# Variants of a minibinder against a Halobacteriales dihydroxy-acid dehydratase

The starting design was a 77-residue minibinder that laid its third strand alongside a strand of its target, a dihydroxy-acid dehydratase from Halobacteriales (possibly one domain of it). Nothing was measured: all structures and outcomes here are computed predictions.

Target sequence: MTESFAVGDTFERVTEDVSREDFVRYAGASGDFNPIHYDDPHARDAGYPSVFGQGMFTAGVASALVRETFGLAGLREYDTRFVAQVWPGDTLTTTLEITAVEDAADGTRVEADLVVTNDDGERVVDGGAVAVVE

Starting design: VRVGEVEITVEGDVDPNNPDSTELDYRVKFRWLAPGSIAETIENLRRIIEQYPGTLVGAMAKTLLAAYEEEKRELEQ

Computed backbone of the complex, before any changes:
Amino acid sequence: MTESFAVGDTFERVTEDVSREDFVRYAGASGDFNPIHYDDPHARDAGYPSVFGQGMFTAGVASALVRETFGLAGLREYDTRFVAQVWPGDTLTTTLEITAVEDAADGTRVEADLVVTNDDGERVVDGGAVAVVE
Amino acid sequence: VRVGEVEITVEGDVDPNNPDSTELDYRVKFRWLAPGSIAETIENLRRIIEQYPGTLVGAMAKTLLAAYEEEKRELEQ
Repeated sequence: MTESFAVGDTFERVTEDVSREDFVRYAGASGDFNPIHYDDPHARDAGYPSVFGQGMFTAGVASALVRETFGLAGLREYDTRFVAQVWPGDTLTTTLEITAVEDAADGTRVEADLVVTNDDGERVVDGGAVAVVE
Repeated sequence: VRVGEVEITVEGDVDPNNPDSTELDYRVKFRWLAPGSIAETIENLRRIIEQYPGTLVGAMAKTLLAAYEEEKRELEQ
């Protein structure tokens, strides 16, 4: 018997207490050194209450669950829509929900909705993934 | 943008040449157009990063590259 997925199955990963240090580390890895992500006076001058995380930082957080759930060898699609800012101190919950399962010639094709929420249950990312698994 | 079998696109009212857009409600999509190896995907993502520096597409490629490199390390154990 192979591992199987059913429509409605959910998977979850929690990333606790994202921090200014996390945003700085991401800046170094990505080359994205916009001071709005690490300099509070700059962010406040731009009209935000503080620095906030890069959108792609959150895409990286969410991709960890996709990798844990499906692996990356069979990944066919991954998309993220950025709907709210991520603030220092947020705890992020990534959720995948299986929305379709279909037999295919090269395995089982699985489609999933992806959501990242903060401590208040507010969505910060929505998106999806499609994978072919064996 | 497409390199080999890897495609990354940006949708929405956003400047694709600003990899750190502060705007919301834009979408970055990654697609595999045909199956390949993890090593081939890593190579294609590196090519995207090299060809499209300073773009949202390049930023997504860097994010995905880190994930694929981690998976490759785990498989080699």

Binder residues 25 to 32 paired with the backbone of target residues R76 to F82. The loop before that strand reached target D32 and N34, while the binder's second helix lay across target M56, Y78, R67 and L72. Below, target residues are labelled as such, and all others belong to the binder.

## The paired strand and the loop before it

The first mutant combined R27K and T63I. R27 formed a salt bridge with target D79 beside the like-charged target R81, and T63 hydrogen-bonded to target Y26. Predicted binding was essentially unchanged, so the start remained the running best. Lysine kept the salt bridge, while isoleucine traded the hydrogen bond for packing against target Y26, M56 and G60. Some packing elsewhere was lost, possibly offsetting any gain.

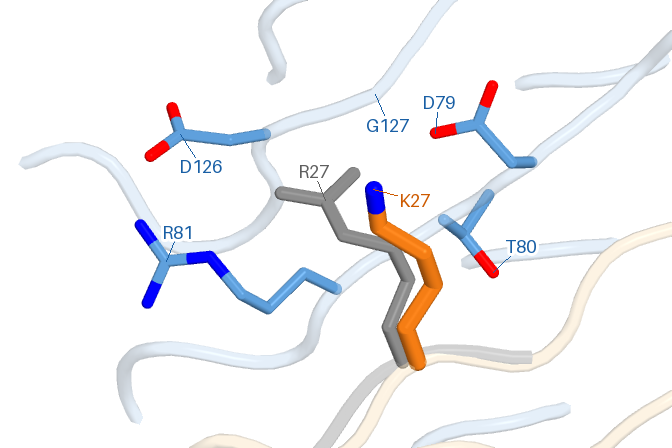
R27K, with the old side chain in gray, the new one in orange, and target residues including D79 and R81 in blue. In every panel, a dashed line is a polar contact in that particular model; only those that persist from model to model count as bonds in the text.

W32V changed the end of the strand, where tryptophan leaned on target R76. This replacement was predicted to boost binding and was carried forward. Valine kept the backbone hydrogen bond to target R76 without the side-chain contact. Its small, β-branched side chain favors strand geometry, which may have mattered more than the ring's packing.

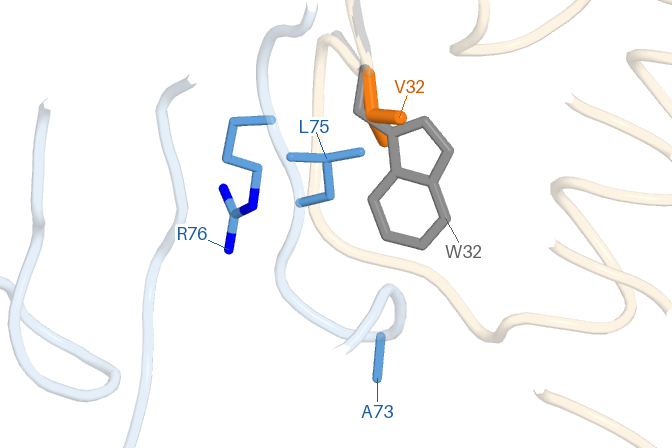
W32V beside target A73, L75 and R76.

In mid-strand, V28R replaced a valine that rested on target M56 and paired with target T80. Predicted binding was reduced. Arginine kept both contacts and reached target F82, but Y26 lost its packing and backbone bond there, and T22 lost its bond to target Q85. A long, charged side chain probably crowded this nonpolar patch.

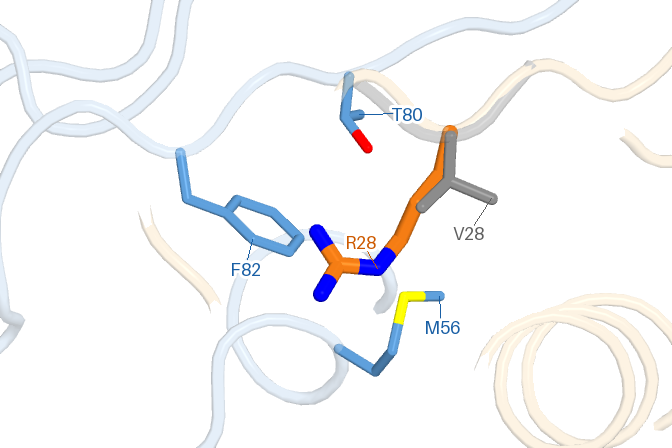
V28R among target M56, T80 and F82.

P19A and D20S came together in the loop. P19 only grazed target D32, whereas D20 sat against that acid and hydrogen-bonded to target N34. Predicted binding improved, and both joined W32V in the running best. Serine hydrogen-bonded to target D32 and held target N34 through a backbone bond, alanine stayed marginal, and R27 gained a salt bridge to target D126. Relief of charge repulsion is a likely reason, though neither replacement was tested alone.

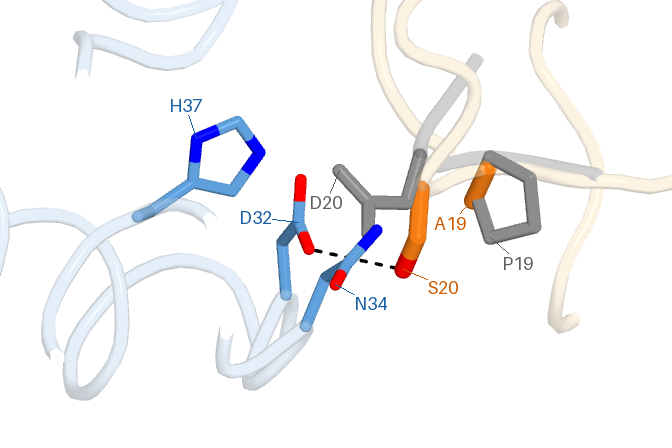
D20S and P19A near target D32, N34 and H37.

## The helices and the strand's side chains

A39D altered a first-helix position with no stable target contact. It left predicted binding about the same and was not kept. Aspartate made no lasting contact either, although I38 slipped off target A73.

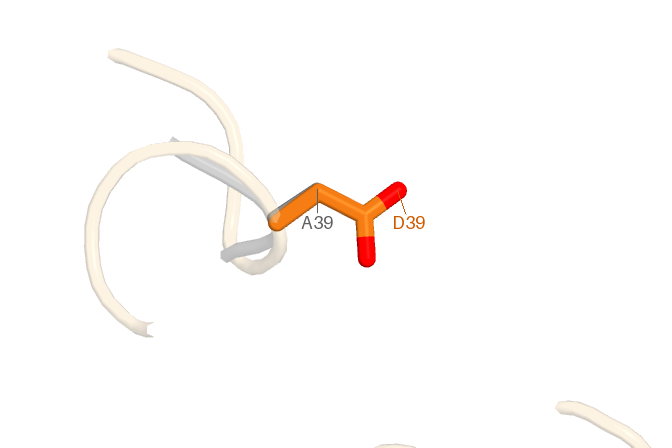
A39D, with no target residue near enough to be drawn.

On the second helix, Y68M replaced a tyrosine lying against target L72. The mutant was predicted to diminish binding. Methionine still touched that leucine, but T63 lost its hydrogen bond to target Y26 and E71 its salt bridge to target R67, despite new packing elsewhere. The aromatic ring may have helped seat the helix.

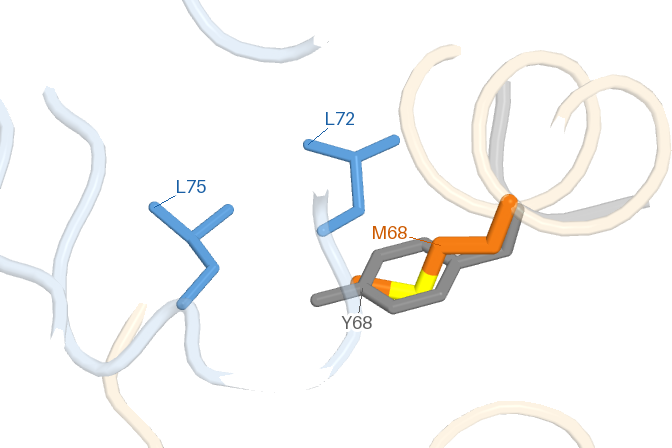
Y68M next to target L72 and L75.

F30I and R31E changed strand neighbors: F30 contacted target L75 and Y78, and R31 lay against target E77. Together they reduced predicted binding. Isoleucine no longer reached target L75, and glutamate put a negative charge beside target E77. Either could explain the result, which a new salt bridge from K29 to target E77 did not prevent.

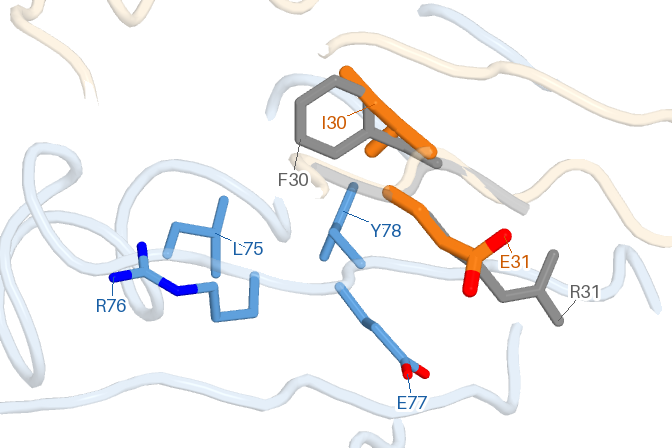
F30I and R31E along target L75, R76, E77 and Y78.

R27N removed the arginine bridging target D79 and D126, while the accompanying E70D shortened a glutamate touching target R67. Predicted binding held roughly level, and the running best stood. Asparagine hydrogen-bonded to target D79, and aspartate formed a salt bridge with target R67. Losses and gains may have balanced, especially as the like charge beside target R81 was gone.

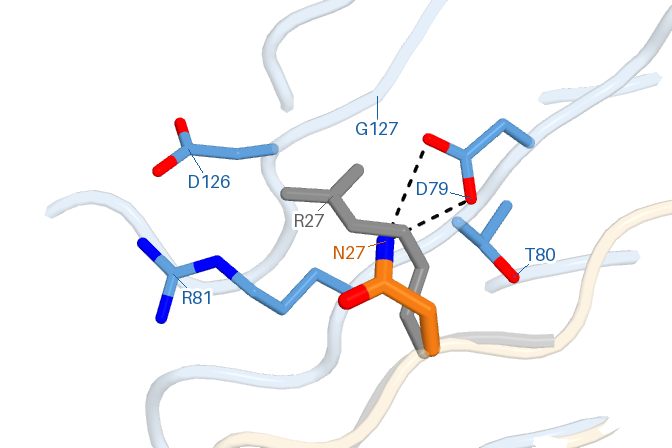
R27N with target D79, R81 and D126.

R31Y put an aromatic ring in place of the arginine against target E77. There was little change in predicted binding, and it was not adopted. Tyrosine touched the same glutamate, suggesting that this position did not need a positive charge.

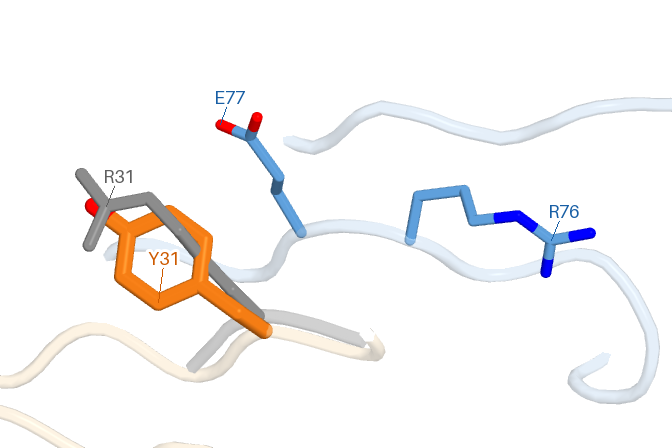
R31Y beside target R76 and E77.

The next mutant paired V28Q, at the valine on target M56, with E71K. E71 had formed a salt bridge with target R67 and a hydrogen bond to the backbone of target L72. Predicted binding was greatly reduced. Glutamine reached target F82 and hydrogen-bonded to target T80, while lysine kept only packing against target L72. Charge reversal near target R67 plausibly compounded the cost of a polar group at position 28, but their shares cannot be separated.

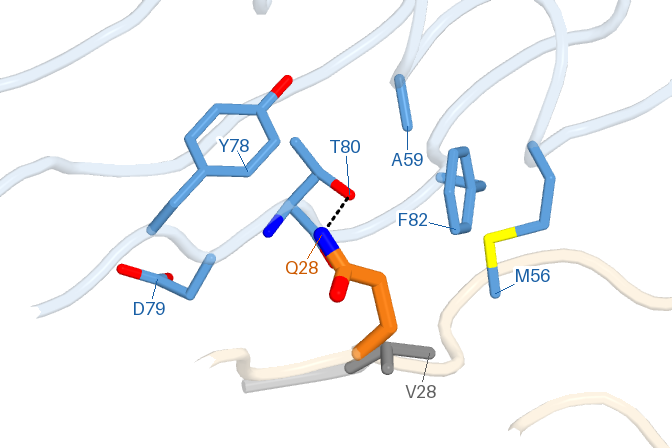
V28Q surrounded by target residues including M56, T80 and F82.

V32Y returned a ring to the strand's end, where valine made only a backbone bond to target R76. It was predicted to diminish binding. Tyrosine leaned on target R76 much as tryptophan had. Both aromatics fared worse than valine despite that extra contact, consistent with a preference for a compact strand-forming residue.

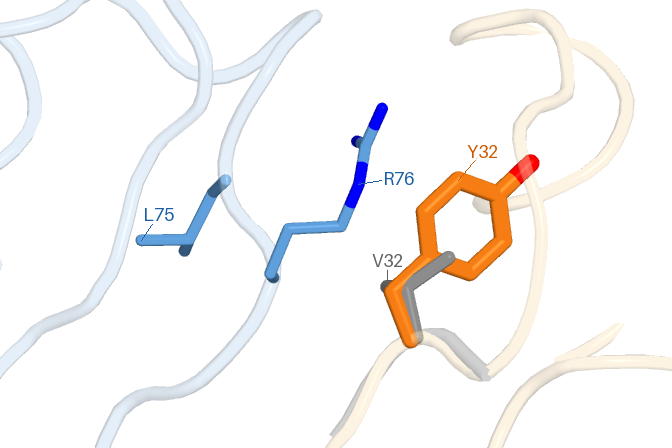
V32Y near target L75 and R76.

## Around target M56 and R81

L56M and M60H both lay in the second helix, where L56 skimmed target M56 and M60 nestled against target M56 and Y78. The pair reduced predicted binding. The new methionine engaged target M56, but histidine did not reach target Y78, and A59 lost contact with target M56. A polar ring probably filled this hydrophobic space less well than a flexible methionine, although L56M may also have contributed.

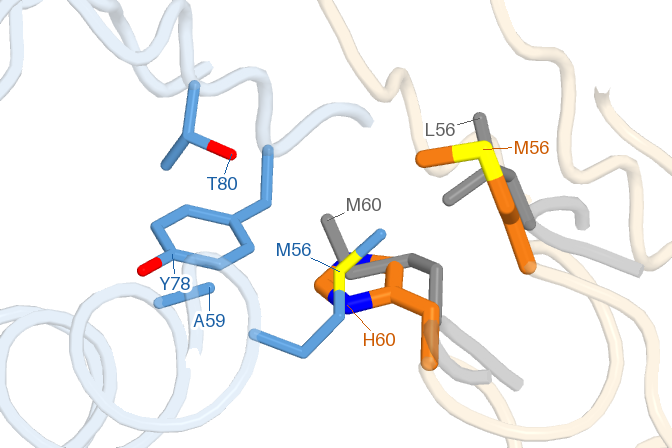
M60H and L56M facing target M56, A59, Y78 and T80.

D25G was combined with Y52Q. D25 formed a salt bridge with target R81 and a backbone bond with target F82, while Y52, in a loop, had no persistent target contact. Predicted binding was improved, making this the running best. Glycine kept the backbone bond without the salt bridge, Q52 stayed off the interface, and L24 gained contact with target Q85. These contacts do not readily explain the gain, and neither replacement can be credited alone.

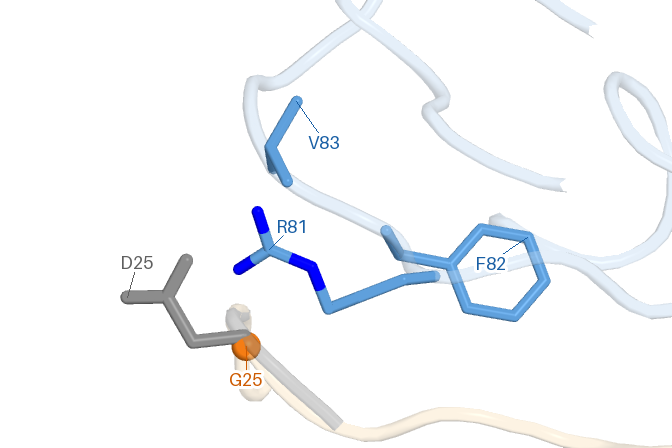
D25G alongside target R81, F82 and V83.

L56W and A67N enlarged lightly engaged helix residues, L56 near target M56 and A67 near target S63, R67 and L72. The combination was predicted to diminish binding. Tryptophan settled against target M56 and asparagine hydrogen-bonded to target S63. However, A59 lost its packing with target M56, E71 its packing with target R67, and T22 its bond to target Q85. The added bulk may have shifted the binder.

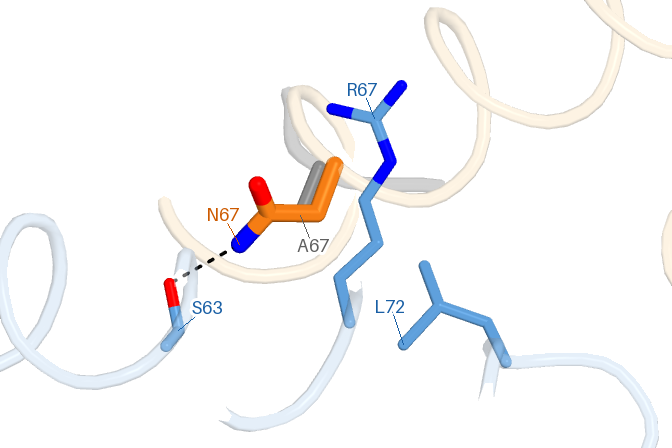
A67N near target S63, R67 and L72.

## The target's L72 loop and adjoining strand

I38L and Y68F changed residues touching target A73 and L72, respectively. Predicted binding was about unchanged, and neither was kept. Leucine contacted both target residues, and phenylalanine stayed on target L72. Set beside Y68M, this suggests that the ring at position 68 mattered more than its hydroxyl.

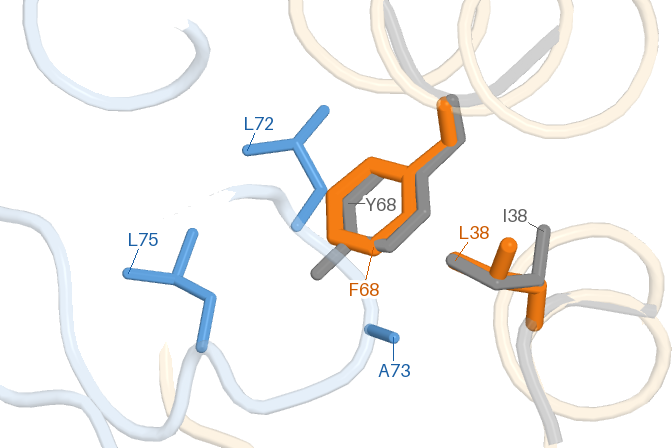
I38L and Y68F around target L72, A73 and L75.

V28N and V32Y replaced the valine on target M56 and the valine paired with target R76. The result was reduced predicted binding. Asparagine extended to target F82, tyrosine again met target R76, and T22 lost its bond to target Q85. V32Y had been unfavorable alone, so asparagine's own cost is uncertain.

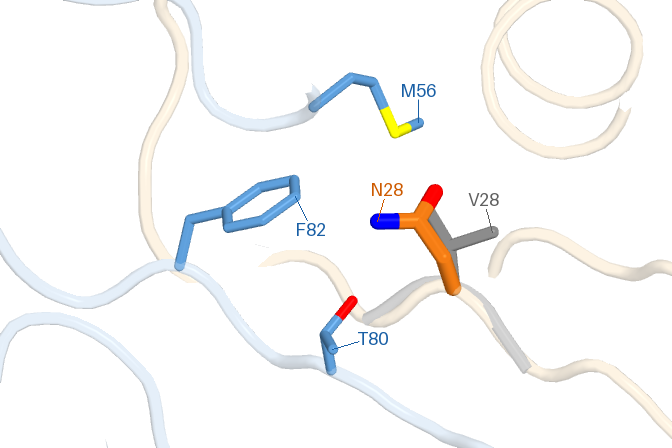
V28N with target M56, T80 and F82.

K29L and I38M replaced a lysine lying against target D79 and the isoleucine on target A73. This mutant was predicted to diminish binding sharply. The binder could not be placed reliably on the target, so there were no new contacts to interpret. Losing a positive charge beside an acidic stretch is one possibility, but either replacement could be responsible.

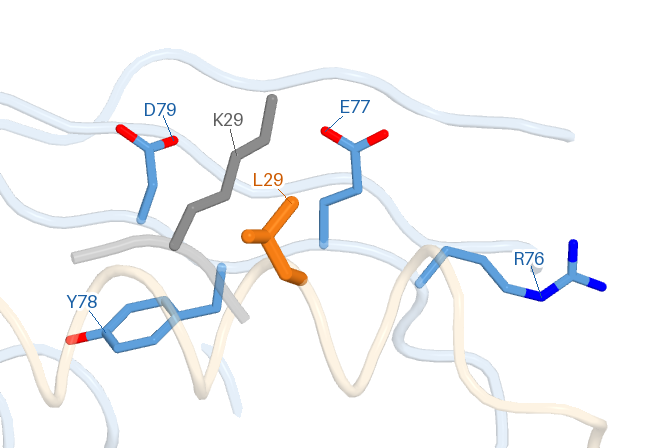
K29L, overlaid on the earlier design's pose, beside target R76, E77, Y78 and D79.

## The whole interface

The best design overall carried P19A, D20S, D25G, W32V and Y52Q. Its predicted binding was greatly improved over the start, and its interface was modelled with confidence.

Final design: VRVGEVEITVEGDVDPNNASSTELGYRVKFRVLAPGSIAETIENLRRIIEQQPGTLVGAMAKTLLAAYEEEKRELEQ

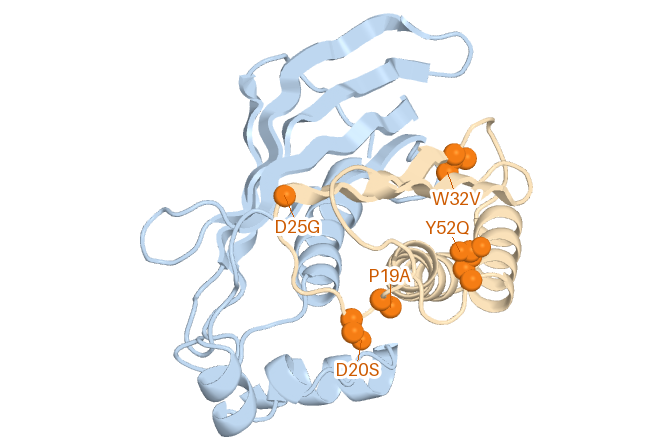
The final complex, with the target in pale blue, the binder in pale orange, and side chains that differ from the start as orange spheres.

For this target, the predictions favor a strand paired with target R76 to F82, backed by nonpolar side chains: V28 and M60 on target M56, F30 on target L75 and Y78, and an aromatic residue at 68 on target L72. They favor compact valine at 32, a small neutral residue such as serine at 20, and an acid at 71 facing target R67. Positions 27 and 31 tolerated neutral side chains, and position 25 did without its salt bridge.

The predictions argue against arginine at 28, aromatics at 32 and methionine at 68. Less firmly, because the evidence came from paired replacements, they also discourage other polar groups at 28 or 60, acids beside target D32 or E77, a positive charge at 71, extra bulk at 56 and 67, and giving up the lysine at 29.